Side-chain replacements in a minibinder against a gammaproteobacterial thioesterase

Target thioesterase sequence: MIEHRSQIEFQVPFFDVDSMHIAWHGHYAKYFELARCQLLEELGHDYDAMAASGFSWPIVDLRVRYMRSLTFKQWVRVTATLKRWDQQLRIAYRVRDRDSGASLARGSTLQVPVEIESGQRYPDTPDAVRAALARFAQRS

Starting minibinder sequence, 81 residues: MKLLNYDESLELARRAYRKAVRAGDRRMVRIARGYMADLAWDFKPRELEAELRKFATPEEMEELSDFAELNSEEFYRFAEQ

The site lay mainly on the target's β-strands and was rich in arginine, including Arg5, Arg63, Arg65, Arg90, Arg94, Arg96 and Arg106. The starting binder faced it chiefly with helices 2 and 4 and its N-terminal loop. All structures and binding outcomes here were computed, not measured. Each variant was made from, and compared with, the best design up to that point, called the baseline. All replacements were in the binder.

Variant Lys2Glu/Trp41Ile had lower predicted affinity than the baseline. Binder Trp41, on helix 2, had lain against target Arg63, Arg65, Arg106, Gly107 and Ser108, whereas binder Lys2 only grazed target Met1. The variant could not be placed reliably. A branched isoleucine may cover flat guanidinium groups less well than a ring, although the charge reversal at position 2 could also have contributed.

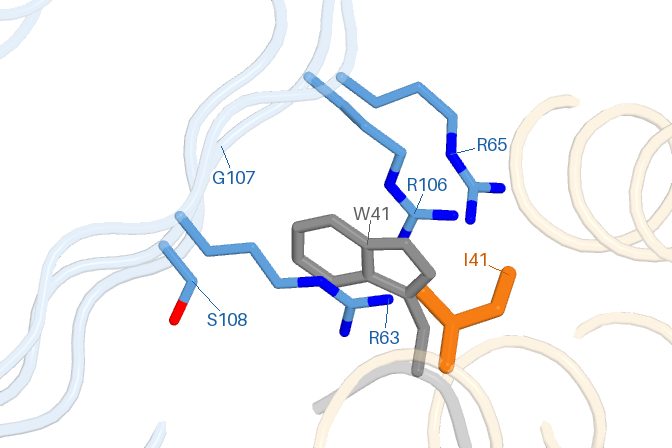
Trp41Ile overlaid on the baseline pose, with the old side chain gray, the new one orange and target residues, including Arg63, Arg65 and Arg106, blue. Here and below, any dashes link polar atoms that lie close in one sampled model; the text follows the consensus of the predictions, so the two can differ.

Asp42Thr/Glu69Asp was likely detrimental to binding, by prediction, and was dropped. Binder Asp42 had formed a backbone hydrogen bond with target Arg90, and binder Glu69 had made salt bridges with target Arg94 and Arg96. No dependable pose emerged. Threonine removed a negative charge and is less suited to a helix, a possible cost that could not be separated from shortening the acid at position 69.

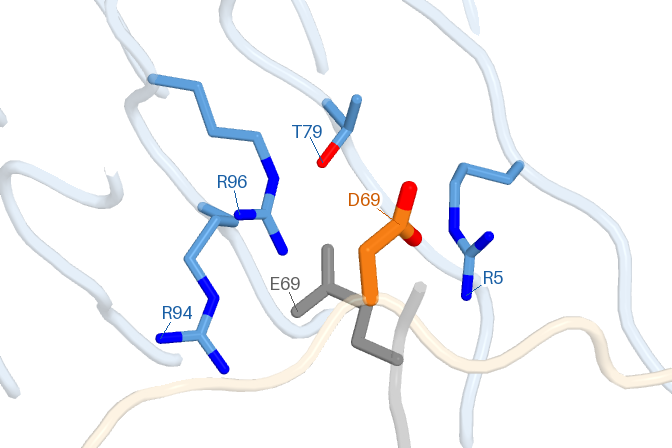
Glu69Asp overlaid on the baseline pose near target Arg5, Arg94 and Arg96.

Versus the baseline, Asp38Gln/Trp41Leu/Lys44Ile/Ser65Ala was predicted to be much the weaker binder. Besides the ring at position 41, it removed the acid paired with target Arg106, the lysine resting on target Arg63 and the hydroxyl bonded to target Arg94 and Arg106. Its placement was uncertain, plausibly because several partners for the arginines disappeared together.

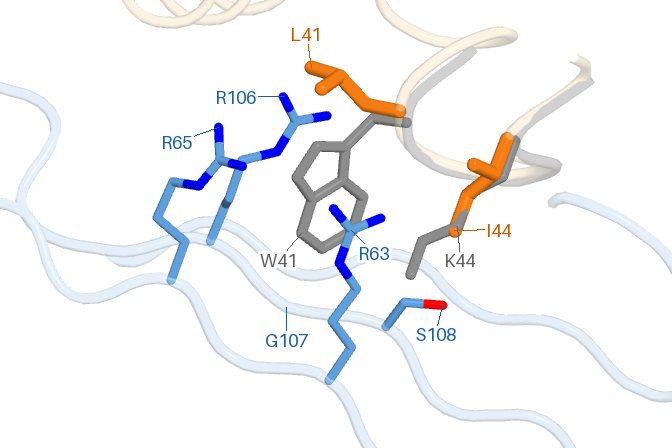
Trp41Leu and Lys44Ile overlaid on the baseline pose near target Arg63, Arg65 and Arg106.

Variant Asp38Tyr/Phe43Trp showed a large decrease in computed affinity. In the baseline, binder Asp38 paired with target Arg106 and binder Phe43 leaned on target Arg90. Lost charge or extra bulk on helix 2 might explain the result, but there was no trustworthy pose to distinguish them.

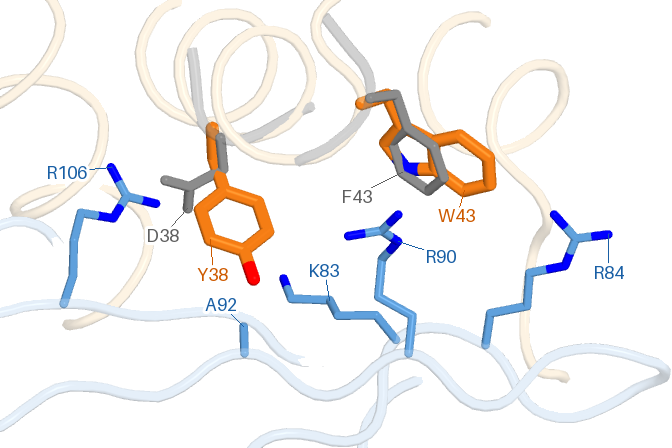
Asp38Tyr and Phe43Trp overlaid on the baseline pose near target Lys83, Arg90 and Arg106.

Lys2Arg/Ile31Leu/Trp41Phe/Glu69Asp was predicted to benefit binding and became the baseline. Binder Phe41 kept the tryptophan's packing and its backbone hydrogen bond with target Arg63, suggesting that a single ring sufficed. Binder Asp69 retained target Arg96 but exchanged target Arg94 for a salt bridge and backbone hydrogen bond with target Arg5. Target Arg94 also switched from binder Glu62 to Asp38. Binder Arg2 still only brushed the target, and Leu31 made no lasting contact. No single replacement could be credited.

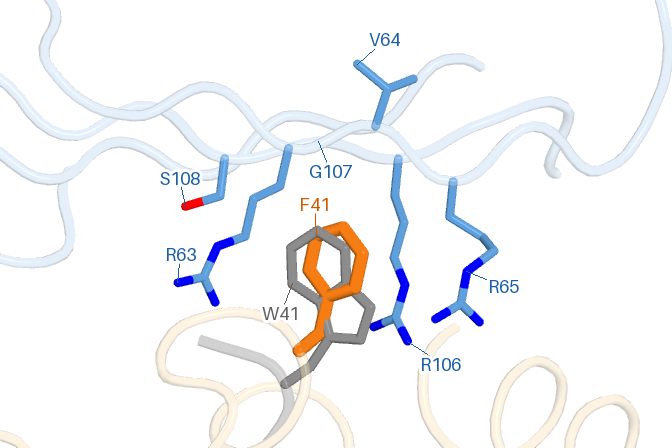
Trp41Phe beside target Arg63, Arg65, Arg106, Gly107 and Ser108.

Against this baseline, Ser9Lys was modelled as the stronger binder and was carried forward. The serine, on helix 1, had made no stable contact. The lysine formed a salt bridge with target Glu3 and a hydrogen bond to the backbone of target Lys83, while binder Lys44 gained a salt bridge with target Asp61. This replacement was made alone, so the gain belonged to it, probably because a long cationic side chain could reach one of the few acids in a basic site.

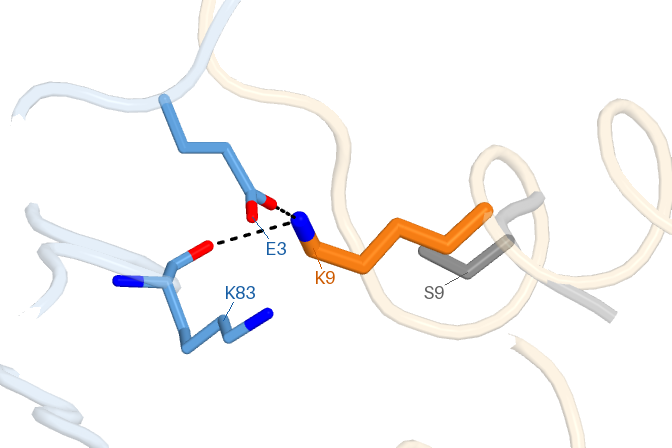
Ser9Lys beside target Glu3 and Lys83.

For variant Asp66Pro/Tyr76Trp, predicted affinity fell sharply. Binder Asp66 had paired with target Arg96, and binder Tyr76 had packed along the target's N-terminus, hydrogen bonding to its Glu3. The complex was poorly defined. Proline removed the acid and may have distorted helix 4, while tryptophan lacked the tyrosine hydroxyl.

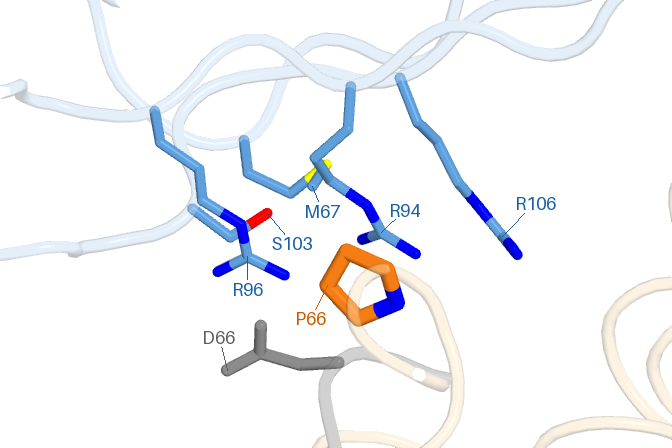
Asp66Pro overlaid on the baseline pose near target Arg94, Arg96 and Arg106.

Met28Leu/Asp42Phe was computed to be highly detrimental to binding. Binder Met28 had no persistent target contact, whereas Asp42 had its backbone hydrogen bond with target Arg90. As with the earlier threonine at position 42, no reliable pose was found. This suggested a preference for a small acid there, although neither replacement was tested alone.

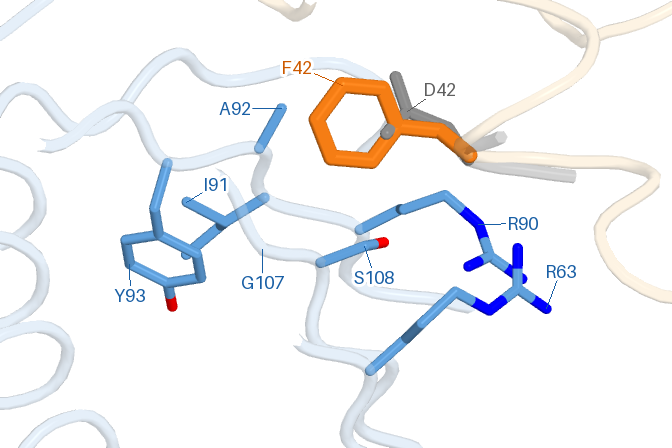
Asp42Phe overlaid on the baseline pose near target Arg90, Ala92 and Ser108.

Compared with the baseline, Arg2Asn/Ala40Glu was expected to bind far more weakly. Binder Arg2 had only skimmed target Met1, and binder Ala40, on helix 2, scarcely met target Arg63. The variant's position was unresolved, and these marginal contacts did not explain so large a loss.

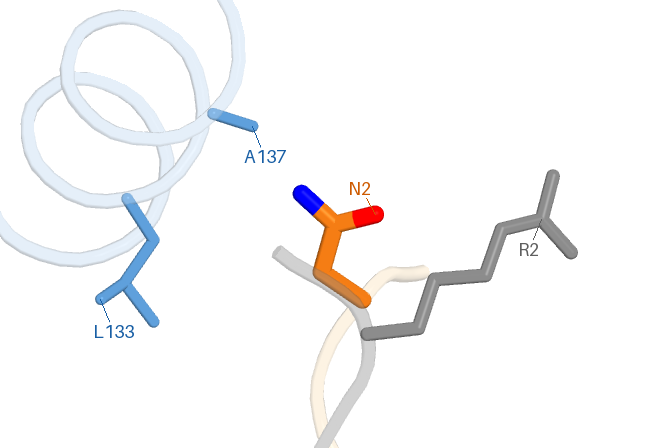
Arg2Asn overlaid on the baseline pose near target Leu133 and Ala137.

Variant Leu3Ala/Asp38Asn had greatly reduced predicted affinity. Binder Leu3, in the N-terminal loop, had nestled against target Leu82, Arg84 and Trp85, and binder Asp38 had bridged target Arg94 and Arg106. No convincing pose remained. Alanine offered less nonpolar surface and asparagine kept the acid's shape without its charge, so either could have been responsible.

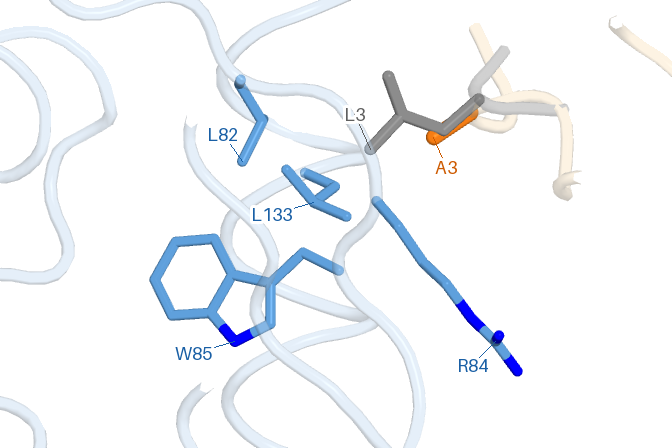
Leu3Ala overlaid on the baseline pose near target Leu82, Arg84 and Trp85.

Lys44Arg/Leu70Lys was likely beneficial for binding, according to the model, and both replacements were kept. Binder Arg44, in the loop after helix 2, preserved the salt bridge with target Asp61 and the packing against target Arg63. Binder Lys70 lay against target Arg96 as leucine had, now bringing like charges together. Arginine's broad guanidinium group may have suited position 44, but the contacts offered no clear reason for the gain.

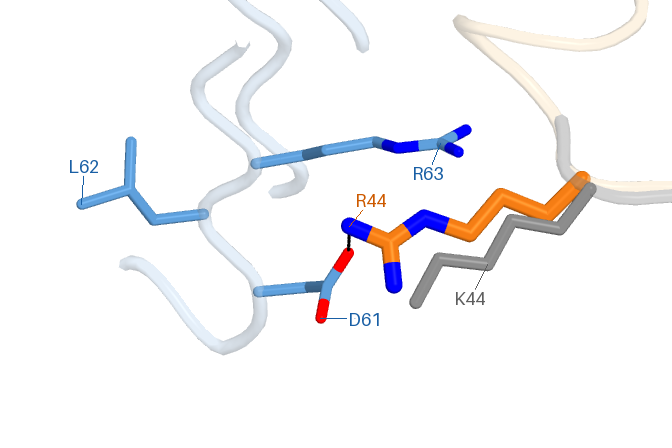
Lys44Arg beside target Asp61, Leu62 and Arg63.

Versus that baseline, Arg33Leu/Pro45Asp was predicted to be the stronger binder and replaced it. Neither position 33, on helix 2, nor position 45, in the following loop, held a steady target contact before or after. Elsewhere, binder Leu3, Lys9 and Phe43 gained packing against target Lys83, while some packing against target Ile2 and Ser108 was lost. The effect was presumably indirect, through loop geometry or a more negative binder facing a basic surface.

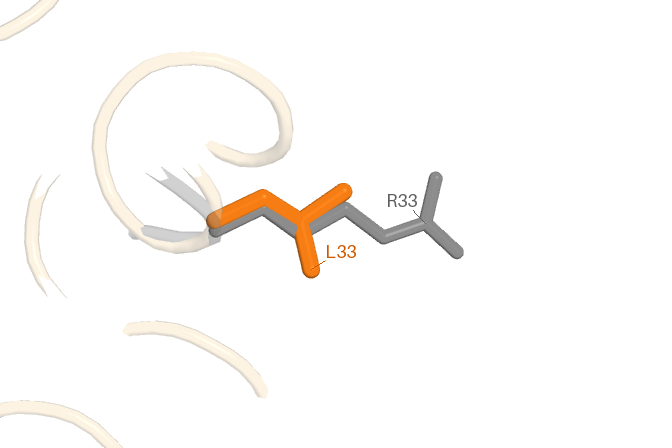
Arg33Leu, with no target residue close enough to be drawn.

With variant Leu4Ile/Asp69Phe, modelled affinity decreased. By this stage binder Asp69 formed salt bridges with target Arg5, Arg94 and Arg96. Phenylalanine packed against those arginines and target Thr79 but could not pair with their charges, and binder Asp66 also lost its bridge to target Arg96. Binder position 4 traded packing on target Met1 for a glancing contact with target Lys83. Added packing apparently did not make up for these losses.

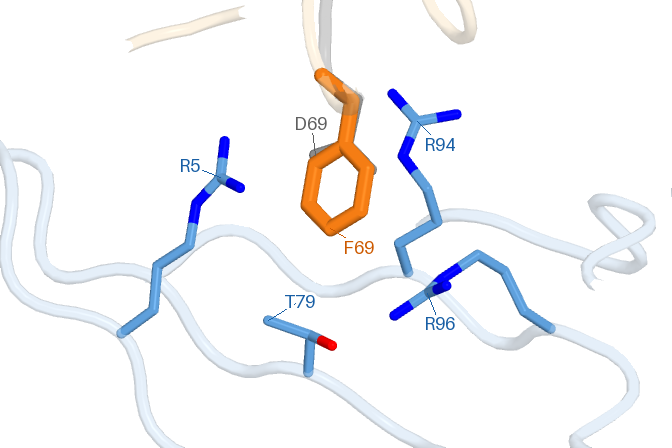
Asp69Phe beside target Arg5, Thr79, Arg94 and Arg96.

Met1Tyr was predicted to be roughly neutral for binding and was not retained. The binder's methionine had touched target Ala137. Tyrosine kept that contact, added packing against target His4 and Phe136, and hydrogen bonded to the His4 backbone. Extra contacts at a presumably flexible chain end may have been worth little.

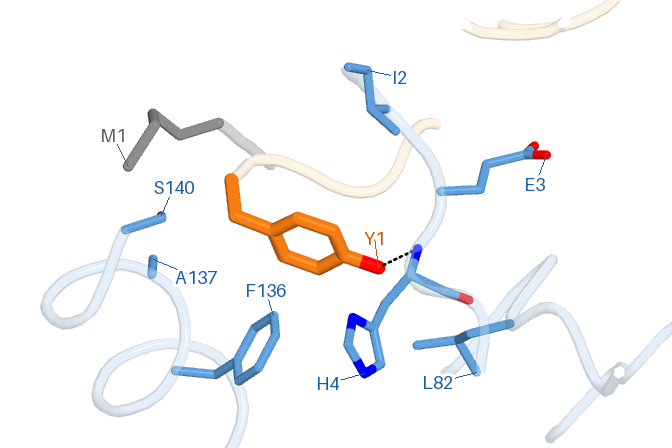
Binder Met1Tyr beside target His4, Phe136 and Ala137.

Relative to the baseline, Phe41Lys/Glu62Leu/Asp66Tyr/Lys70Arg was computed to be a far weaker binder. It put a cation where a ring had rested among arginines, removed the acids paired with target Arg65, Arg106 and Arg96, and kept a positive charge at position 70. The variant found no well-defined placement, and electrostatic repulsion was a plausible cause.

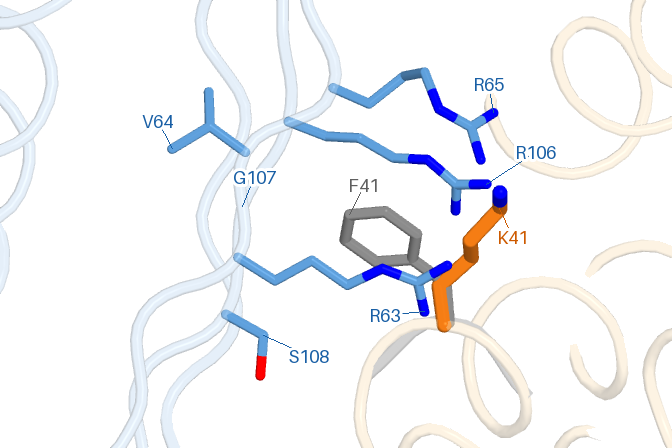
Phe41Lys overlaid on the baseline pose near target Arg63, Arg65 and Arg106.

Variant Arg2Met/Lys9Arg/Glu62Gln/Asp69Glu had much lower predicted affinity. Binder Gln62 lost the salt bridges with target Arg65 and Arg106 and rested on target Met67 instead. Binder Glu69 still paired with target Arg5 and Arg96, but lacked the Arg94 salt bridge and the backbone hydrogen bond with Arg5. Binder Arg9 kept the lysine's contacts while bringing its charge near target Lys83, and binder Met2 stayed peripheral. New salt bridges from binder Asp42 and Asp66 evidently did not compensate, suggesting that the placement of acids mattered.

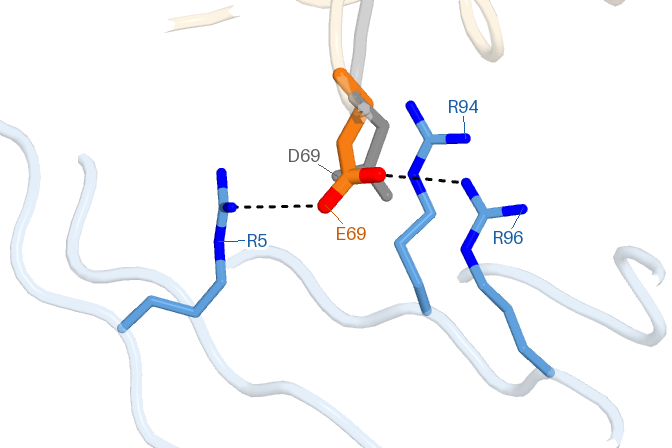
Asp69Glu beside target Arg5, Arg94 and Arg96.

Lys9Ser/Asp38Glu/Arg44Gln/Lys70Glu was expected to be strongly detrimental to binding. Binder Ser9 no longer reached target Glu3 or Lys83, binder Glu38 kept target Arg94 but lost Arg106, and binder Gln44 held target Asp61 by a hydrogen bond rather than a salt bridge. Binder Glu70 and Glu62 gained salt bridges with target Arg96 and Arg94, respectively, without rescuing the variant. The result agreed with the earlier gain from Ser9Lys, though the loss could not be assigned to one position.

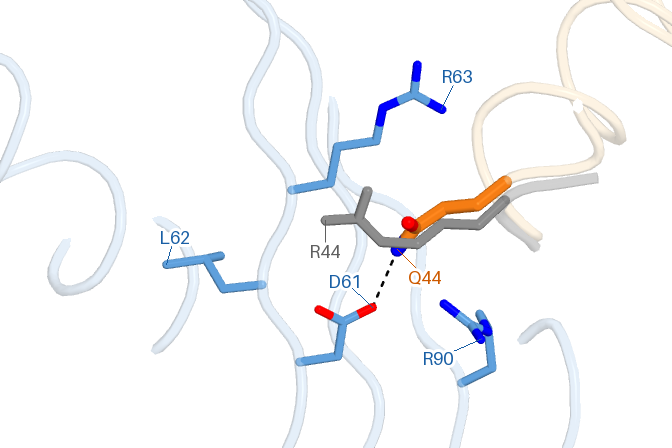
Arg44Gln beside target Asp61, Arg63 and Arg90.

The best design overall was the baseline established by Arg33Leu/Pro45Asp. It carried Lys2Arg/Ser9Lys/Ile31Leu/Arg33Leu/Trp41Phe/Lys44Arg/Pro45Asp/Glu69Asp/Leu70Lys, had a confidently modelled interface and was predicted to bind far better than the starting design.

Final minibinder sequence: MRLLNYDEKLELARRAYRKAVRAGDRRMVRLALGYMADLAFDFRDRELEAELRKFATPEEMEELSDFADKNSEEFYRFAEQ

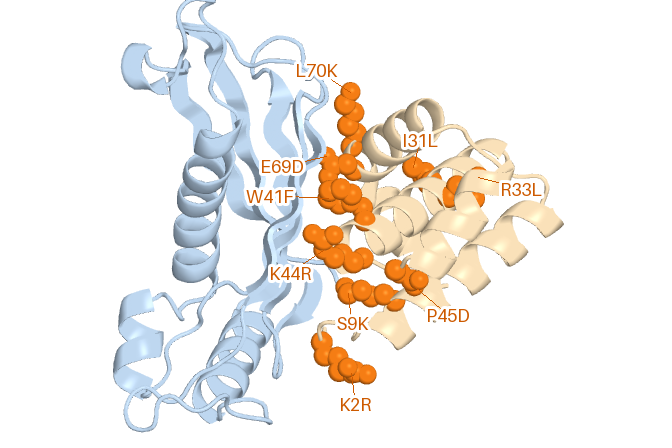
The final complex, with the target pale blue, the binder pale orange and side chains that differ from the start shown as orange spheres.

Overall, the predictions favored a binder that met the target's arginines with well-placed acids: Asp38 and Asp42 on helix 2, and Glu62, Asp66 and Asp69 on helix 4, supported by the Ser65 hydroxyl. They favored an aromatic ring at binder position 41, where phenylalanine was enough, and nonpolar packing from binder Leu3 and Phe43. Positive charge suited positions facing a target acid, with binder Lys9 opposite target Glu3 and binder Arg44 opposite target Asp61. Only the benefit of Lys9 was isolated, and the other preferences were inferred from combined replacements. The predictions disfavored variants that neutralized the interface acids, lengthened Asp38 or Asp69, put an aliphatic or cationic side chain at position 41, added bulk at position 42 or 43, trimmed Leu3 or introduced proline into helix 4.